The binder covers an exposed β-strand edge near the N-terminus of an oxidoreductase from Rhodococcus jostii RHA1, a surface where leucines lie among charged and polar side chains.

Target sequence: MRLRVTQLRLEADAVISVELRSPTGDRLPDWSAGAHIPVTLPSGTVRQYSLCGSPGDPHSYTIAVLKVDDGRGGSREVHDRIRLGDVLEVGEPRNDFALVDAPRYLLLAGGIGITPILAMVEELRSRPQPPAVTLLYGGRSRTAMAFTDRLAGLDAVALHPQDEVGLPDLEGAFAESPAGTAVYCCGPPAMLSAVREIAARYPDLPLHIEQFTAATPAATAAAEDGAFEVELARTGVTVTVPADQSVLDAVLAVAPDTPFSCTSGFCGTCETKVLSGRVDHRDDLLSDDERRANASMMICVSRAERGAKLTLDL

Starting minibinder, 65 residues: NDKLEVETEVEKKADNYYQITVTAYYRGYRLEGVGYRGEDFVIIITVVLKDDKLTLTLEEKPLNN

The predicted pose of the binder on its target:
């Protein structure tokens, strides 16, 4: 669908929000808190963004983008090239981080991880009988924390600008939560790792996690990575993927329109059909059965098995 | 054939709170790709600076006689 940029707002240091509406005032596809949308950027690159507006607003989508100096370009492109009044190609919402029904909620946000969490706060507060909600929201500094104005005056919201008050007491929040409290966490890998470790000690508190970055590759035998060949069946070329480069990076050199977003193996935007060859799956999205089927791979993180050549549908 | 009339309004609403409203009147013109016809319309751009946060908003609607 084609949506117009109707608002741009500086939410925090290096963070902008983008509001999208139908140019003809049409109702947009419904979504629920935790959903994300694919956005085609001016370059033709596709990125996934969590919806952080109100789920009860049928006429707008809002996304937020942290500018990152990692050289991949998508976040810089949003900051530098998206303009008020632009029309963007936007896909339908998909929700891989949905709210379940629960008597209480513990919401844990770190940095830009606030984006799906903010939508959850809005949805839960809008219910006729709002459940009890506790939010711990950490960030590097107060000026780097987006959407604090939308959280102002809310009970049971704790802001933790690390340079002022240090890190949030995550274990204490779990310990104080009654059994059956649903826990939702989105944030940096270090936060997610800490939360997973704590949650293992509280099995009566169901944990739901979304990550924008893959787990630390220390669990992957990266020191034994080798170069391998990839045949791009539609493009009609074979590329060499060096040991220090992803399949995605090598493919972008010859097929620059190849879709990607997170580059960390959890959003699915870079999913590519495998026509032949054994894959060393390093994603956080596919099931064990899907990995065994070997029909697709996340080319941003996954590689060929040692000694294998891949053929991809590209 | 196209007539573009622009009005700009600047307001200091409070300390650290400024608003600029730019109203552009389009008569006998329609932007391609957005489904409008050759009817008159108005574009309103609002620029708000409040507590060091910049917000840019666009609204487009038909002109009423």
């Amino acid at each position: 669908m084609r949506l117009r940029v109707t608002q741009l707002r500086l939410e925090a240091d290096a963070v902008i929000s983008v509001e999208l509406r139908s140019p003809t005032g049409d109702r947009l596809p419904d979504w629920s808190a935790g959903a994300h949308i694919p956005v085609t950027l001016p370059s033709g690159t596709v990125r996934q963004y969590s919806l952080c507006g109100s789920p009860g607003d049928p006429h707008s989508y809002t996304i937020a983008v942290l500018k990152v100096d990692d050289g991949r370009g998508g976040s810089r492109e949003v900051h530098d090239r998206i303009r008020l009044g632009d029309v963007l190609e936007v896909g339908e919402p998909r929700n891989d981080f949905a709210l379940v029904d629960a008597p209480r909620y513990l919401l844990l946000a770190g940095g830009i991880g606030i984006t799906p969490i903010l939508a959850m706060v809005e949805e839960l507060r809008s219910r006729p009988q709002p459940p009890a909600v506790t939010l711990l929201y950490g960030g590097r500094s107060r000026t780097a924390m987006a959407f604090t104005d939308r959280l102002a005056g809310l009970d049971a919201v704790a802001l933790h600008p690390q340079d002022e008050v240090g890190l949030p007491d995550l274990e204490g929040a779990f310990a104080e939560s009654p059994a059956g409290t649903a826990v939702y966490c989105c944030g940096p890998p270090a936060m997610l790792s800490a939360v997973r470790e704590i949650a293992a000690r509280y099995p009566d508190l169901p944990l739901h996690i979304e990550q924008f970055t893959a787990a630390t590759p220390a669990a992957t035998a990266a020191a034994e990575d080798g170069a391998f060949e990839v045949e791009l069946a539609r493009t009609g070329v074979t590329v060499t993927v060096p040991a220090d480069q992803s399949v995605l990076d090598a493919v972008l050199a010859v097929a620059p329109d190849t879709p990607f977003s997170c580059t960390s193996g959890f959003c699915g935007t870079c999913e590519t059909k495998v026509l032949s060859g054994r894959v060393d799956h390093r994603d956080d999205l596919l099931s064990d059965d899907e990995r065994r089927a070997n029909a697709s791979m996340m080319i941003c993180v996954s590689r060929a098995e040692r000694g294998a050549k891949l053929t991809l549908d590209l | 054939n196209d007539k573009l009339e622009v009005e700009t309004e600047v307001e200091k609403k409070a300390d650290n709170y400024y608003q600029i409203t730019v109203t552009a009147y389009y008569r006998g013109y329609r932007l391609e790709g957005v489904g409008y016809r050759g009817e008159d319309f108005v574009i309103i751009i609002t620029v708000v600076l409040k507590d060091d946060k910049l917000t840019l908003t666009l609204e487009e609607k038909p002109l009423n006689n």

At the start, the binder's fifth strand pairs with this edge: Leu54, Leu56 and Leu58 form backbone hydrogen bonds with the target's Leu10, Leu8 and Thr6. All structures and binding outcomes here are computer predictions, not measurements. Each variant is made from, and compared with, the best binder so far, called the incumbent.

## T57K

What does T57K do to a fifth-strand threonine that hydrogen-bonds to target Gln7? The variant ranks far worse and cannot be placed reliably. A long, charged lysine may be a poor substitute for this short polar contact.

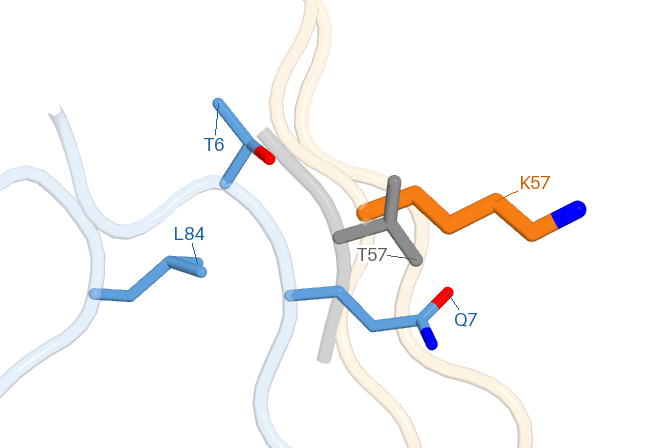
T57K overlaid on the incumbent's pose, with the old side chain gray, the new one orange, and target Thr6, Gln7 and Leu84 blue. These views use one predicted model apiece and draw its polar contacts as dashes; the description keeps to bonds found in a majority of the models.

## D52A, K53R and E60N

Binder Asp52 grazes target Leu10, Lys53 hydrogen-bonds to target Glu11's backbone, and Glu60 pairs with target Arg4. How do D52A, K53R and E60N fare together? The modelled interaction gets much stronger, making this the incumbent.

Arg53 forms a salt bridge with target Asp149 despite the nearby positive charge of target Arg9, while Ala52 keeps the light touch and Asn60 has no steady partner. The binder shifts, bringing its Arg27 into a salt bridge with target Asp13 and its Tyr29 against target Leu10 and Asp13. These contacts plausibly explain the gain, but no single change can be credited.

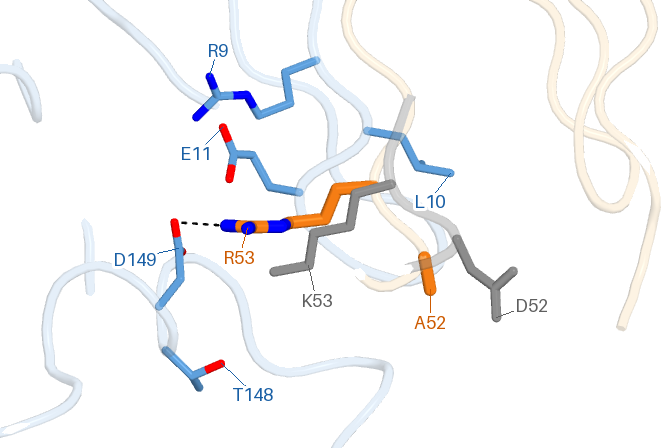
K53R and D52A with target Arg9, Leu10, Glu11 and Asp149.

## L31F

How does L31F affect a third-strand leucine resting against target Leu8? It ranks better and is carried forward. Phe31 reaches the target's Leu8, Arg9, Leu10 and Ile16, and this wider, largely nonpolar contact probably outweighs binder Tyr29 losing touch with target Asp13.

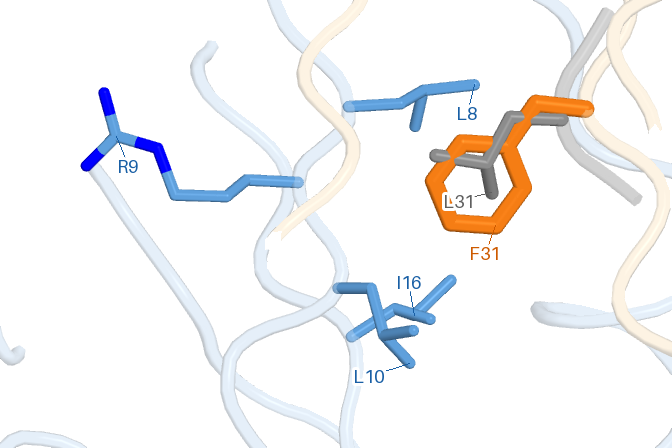
L31F with target Leu8, Arg9, Leu10 and Ile16.

## R30N, E32Y and T55Y

Binder Arg30 brushes target His79, Glu32 forms a salt bridge with target Arg83, and Thr55 hydrogen-bonds to target Arg9. What comes of R30N, E32Y and T55Y? A far weaker binder is expected, with no dependable placement. Bulky tyrosines may disrupt both polar pairings, though the three effects cannot be separated.

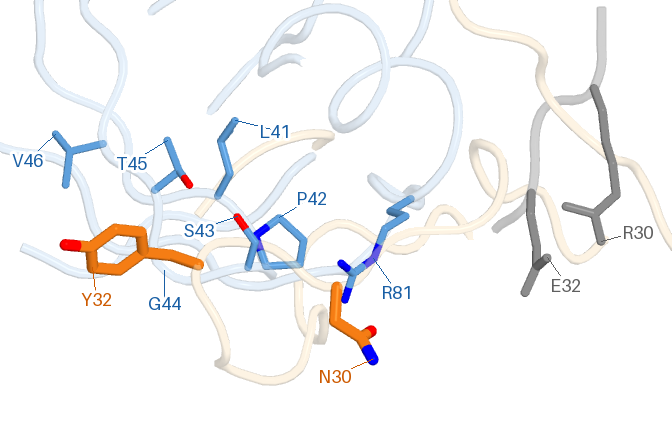
E32Y and R30N overlaid on the incumbent's pose, with target Leu41 through Val46 and Arg81.

## L56W

Binder Leu56 pairs through its backbone with target Leu8, so what does the larger side chain of L56W do? It ranks far worse. Trp56 keeps the pairing and lies against target Leu8 and Leu84, but binder Phe31 loses target Arg9 and binder Leu58 loses target Thr6. The ring may gain its contacts at its neighbours' expense.

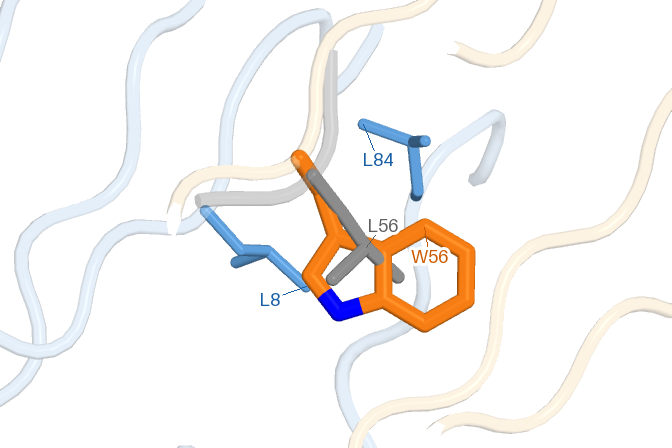
L56W with target Leu8 and Leu84.

## R53T, L54F and L56P

What happens when R53T, L54F and L56P replace the arginine paired with target Asp149 and the leucines backbone-bonded to target Leu10 and Leu8? The modelled interaction gets far weaker, and no clear arrangement emerges. Proline lacks the amide hydrogen needed for strand pairing and threonine cannot keep the salt bridge, but any of the three could contribute.

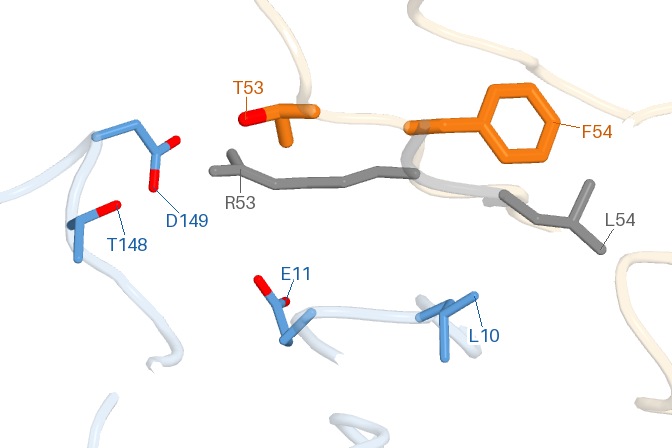
R53T and L54F overlaid on the incumbent's pose, with target Leu10, Glu11 and Asp149.

## R53K

Does R53K alter anything, given the arginine's salt bridge with target Asp149? The ranking is essentially unchanged, so the incumbent keeps Arg53. Lysine preserves the bridge, suggesting that a positive charge suffices in this setting.

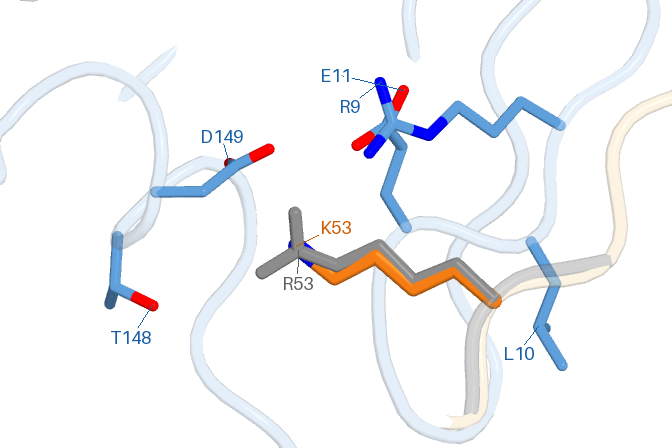
R53K with target Arg9, Glu11, Thr148 and Asp149.

## I43Q

What does I43Q do at a fourth-strand position with no steady target contact? The variant is expected to be a stronger binder and becomes the incumbent. Gln43 only grazes target Arg4, and binder Leu58 loses its packing against target Thr6, so the contacts do not explain the gain.

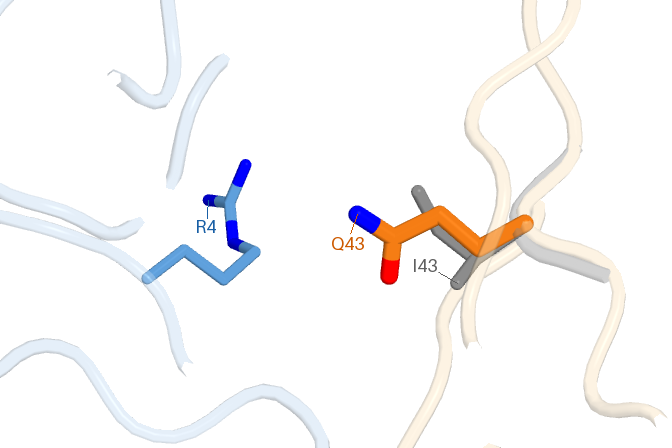
I43Q near target Arg4, with the earlier binder overlaid on the new pose.

## Y17M, I45N and T57D

Binder Tyr17 has no steady partner, Ile45 rests against target Leu84, and Thr57 now just brushes target Thr6, Gln7 and Leu84. Where do Y17M, I45N and T57D leave the design? It ranks far worse, its position uncertain. Added polarity around target Leu84 is one possible cause, although no change is isolated.

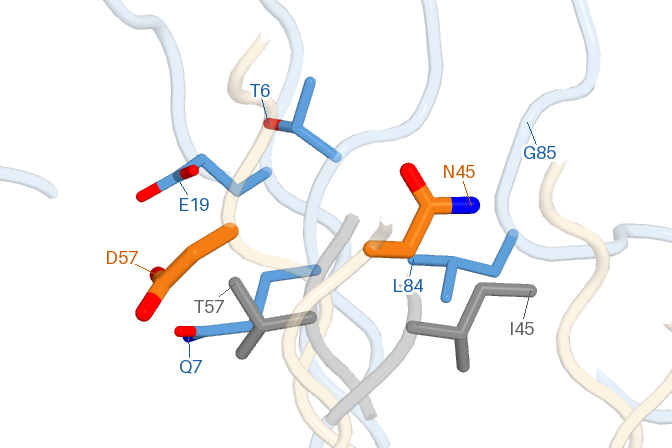
T57D and I45N overlaid on the incumbent's pose, with target Thr6, Gln7 and Leu84.

## F31W

Binder Phe31 sits against target Leu8, Arg9, Leu10 and Ile16. What follows from enlarging it with F31W? The modelled interaction weakens sharply, leaving no reliable pose. Since phenylalanine outranks both leucine and tryptophan, the patch seems to suit a single ring but not a double one.

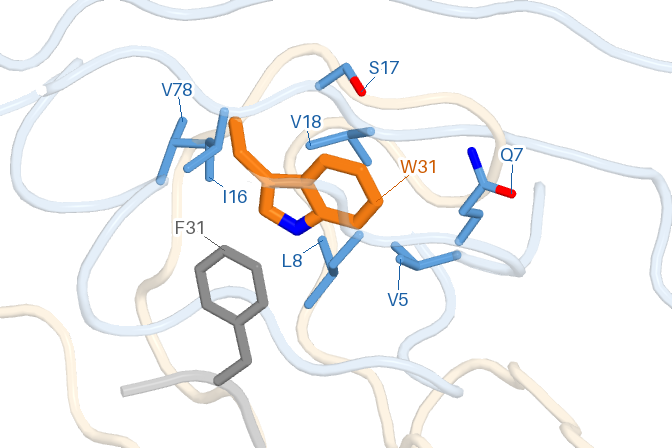
F31W overlaid on the incumbent's pose, with target Leu8, Ile16, Val18 and Val78.

## R53K alongside Gln43

With Gln43 now in the binder, how does R53K fare at the salt bridge to target Asp149? This time it ranks far worse. Lys53 bonds to the backbone of target Glu11 instead, and the binder shifts, parting its Tyr26 and Tyr29 from target Leu10 and its Arg27 from target Asp13. Lysine's adequacy apparently depends on the rest of the sequence, with arginine holding the bridge more dependably.

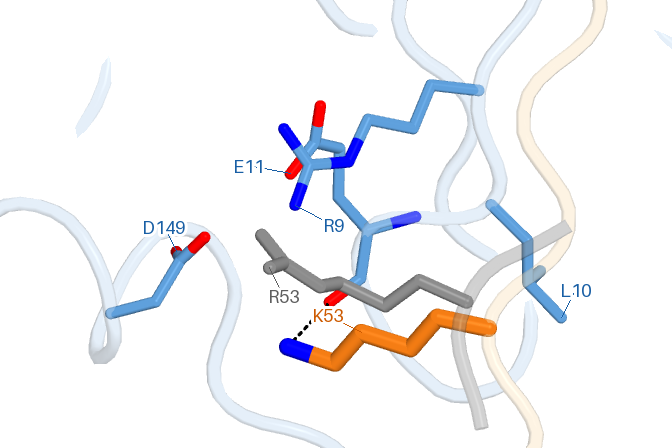
R53K with target Arg9, Leu10, Glu11 and Asp149.

## E32D

Binder Glu32 has a salt bridge to target Arg83 and a backbone bond to target Leu84. Does shortening it through E32D matter? The variant is expected to be a much weaker binder and finds no convincing placement. The charge is the same, so reach may be the issue, or aspartate's lower preference for strands.

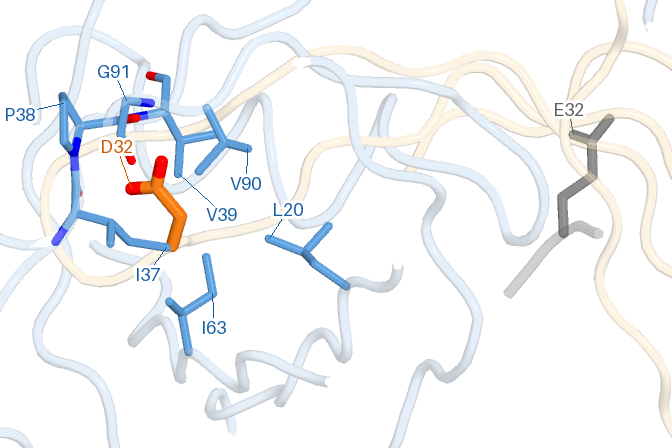
E32D overlaid on the incumbent's pose, with target Ile37, Pro38, Val39 and Val90.

## G33A

What does G33A bring to a third-strand glycine in faint contact with target Leu84? It ranks about level, and the incumbent stays. The new methyl group settles against that leucine, but binder Ile45 loses it and binder Thr55 loses its hydrogen bond to target Arg9, so the effects may cancel.

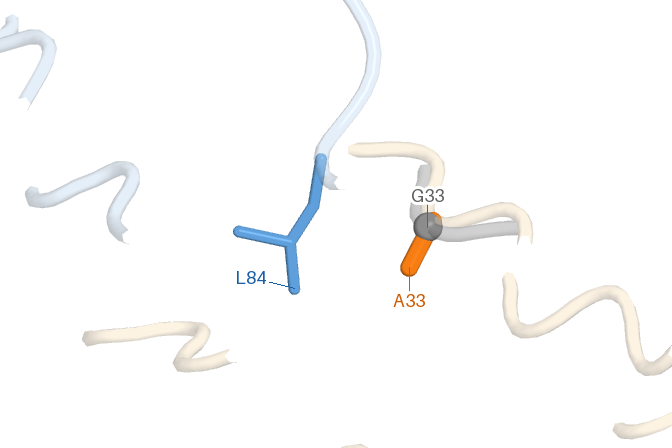
G33A with target Leu84.

## R30L, V34S and Y36H

On the binder's third strand, Arg30 grazes target His79, Val34 touches target Arg83 and backbone-bonds to target Leu84, and Tyr36 has no steady partner. What results from R30L, V34S and Y36H? The variant ranks far worse. None of the new residues holds a target contact, and a shift breaks those of binder Tyr26, Arg27 and Tyr29 with target Leu10 and Asp13. Together the changes probably unseat this strand.

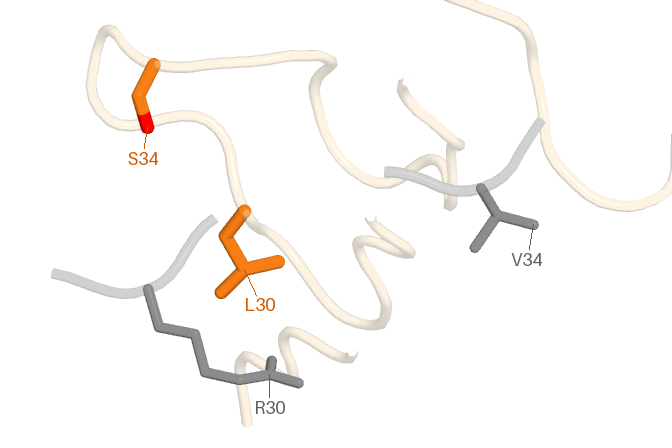
V34S and R30L, with the earlier binder overlaid on the new pose.

## Y17D

Does Y17D matter at a second-strand tyrosine that makes no steady target contact? The modelled interaction becomes far weaker, with no trustworthy pose. Interface contacts offer no explanation, though aspartate might destabilize the binder's own sheet.

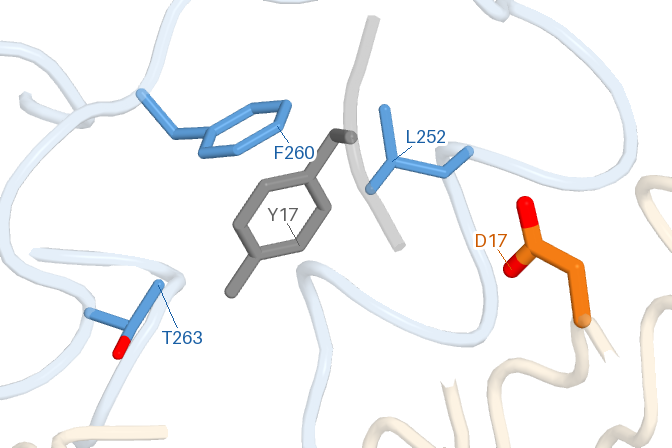
Y17D overlaid on the incumbent's pose, with target Leu252, Phe260 and Thr263.

## R30T

Binder Arg30 only brushes target His79, so what is the effect of R30T alone? A much weaker binder is expected. Thr30 has no steady partner, and the binder moves, again pulling Tyr26, Arg27 and Tyr29 off target Leu10 and Asp13. Arginine may support that region indirectly.

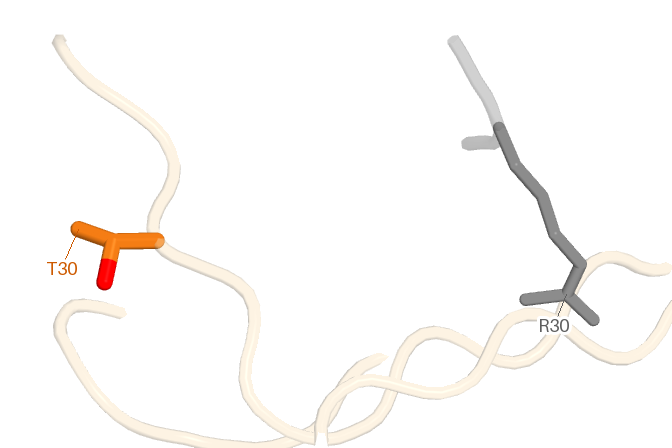
R30T, with the earlier binder overlaid on the new pose.

## V34F

What does V34F do to the valine lying against target Arg83 and backbone-bonded to target Leu84? It ranks far worse. Phe34 trades both contacts for target Arg4, and in the shifted binder Tyr26, Arg27 and Tyr29 lose target Leu10 and Asp13. A compact, β-branched side chain probably suits this strand pairing better.

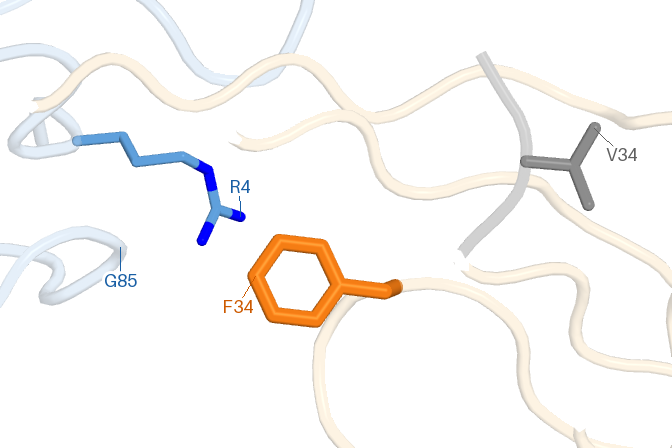
V34F near target Arg4 and Gly85, with the earlier binder overlaid on the new pose.

## What the target wants

The best design overall carries L31F, I43Q, D52A, K53R and E60N, and ranks far better than the start.

Its sequence: NDKLEVETEVEKKADNYYQITVTAYYRGYRFEGVGYRGEDFVQIITVVLKDARLTLTLENKPLNN

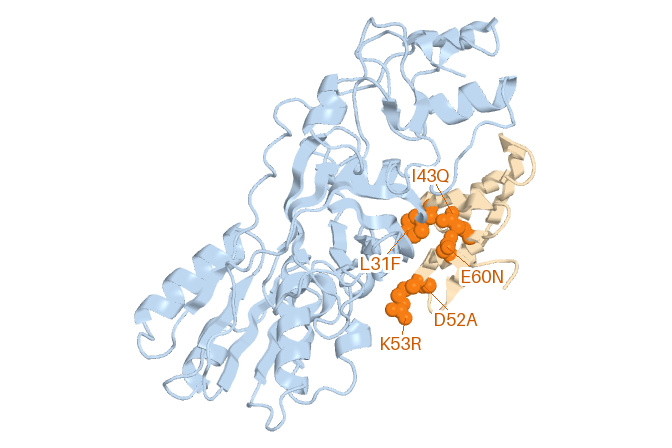
The whole final complex, with the target pale blue, the binder pale orange and side chains that differ from the start as orange spheres.

The predictions favor backbone pairing in two places: binder Leu54, Leu56 and Leu58 along target Leu10, Leu8 and Thr6, and binder Glu32 and Val34 with target Leu84. They favor well-fitted nonpolar packing, with Phe31 over target Leu8, Leu10 and Ile16, Tyr26 and Tyr29 against target Leu10, and Ile45 and Leu58 against target Leu84. The preferred polar partners are Arg27 for target Asp13, Glu32 for target Arg83, Arg53 for target Asp149 and Thr55 for target Arg9.

In the binder, they disfavor tryptophan at 31 or 56, a shorter acid at 32, phenylalanine at 34, lysine at 57 and, alongside Gln43, lysine at 53. They also favor keeping Tyr17, Arg30 and Gln43, however little these touch the target.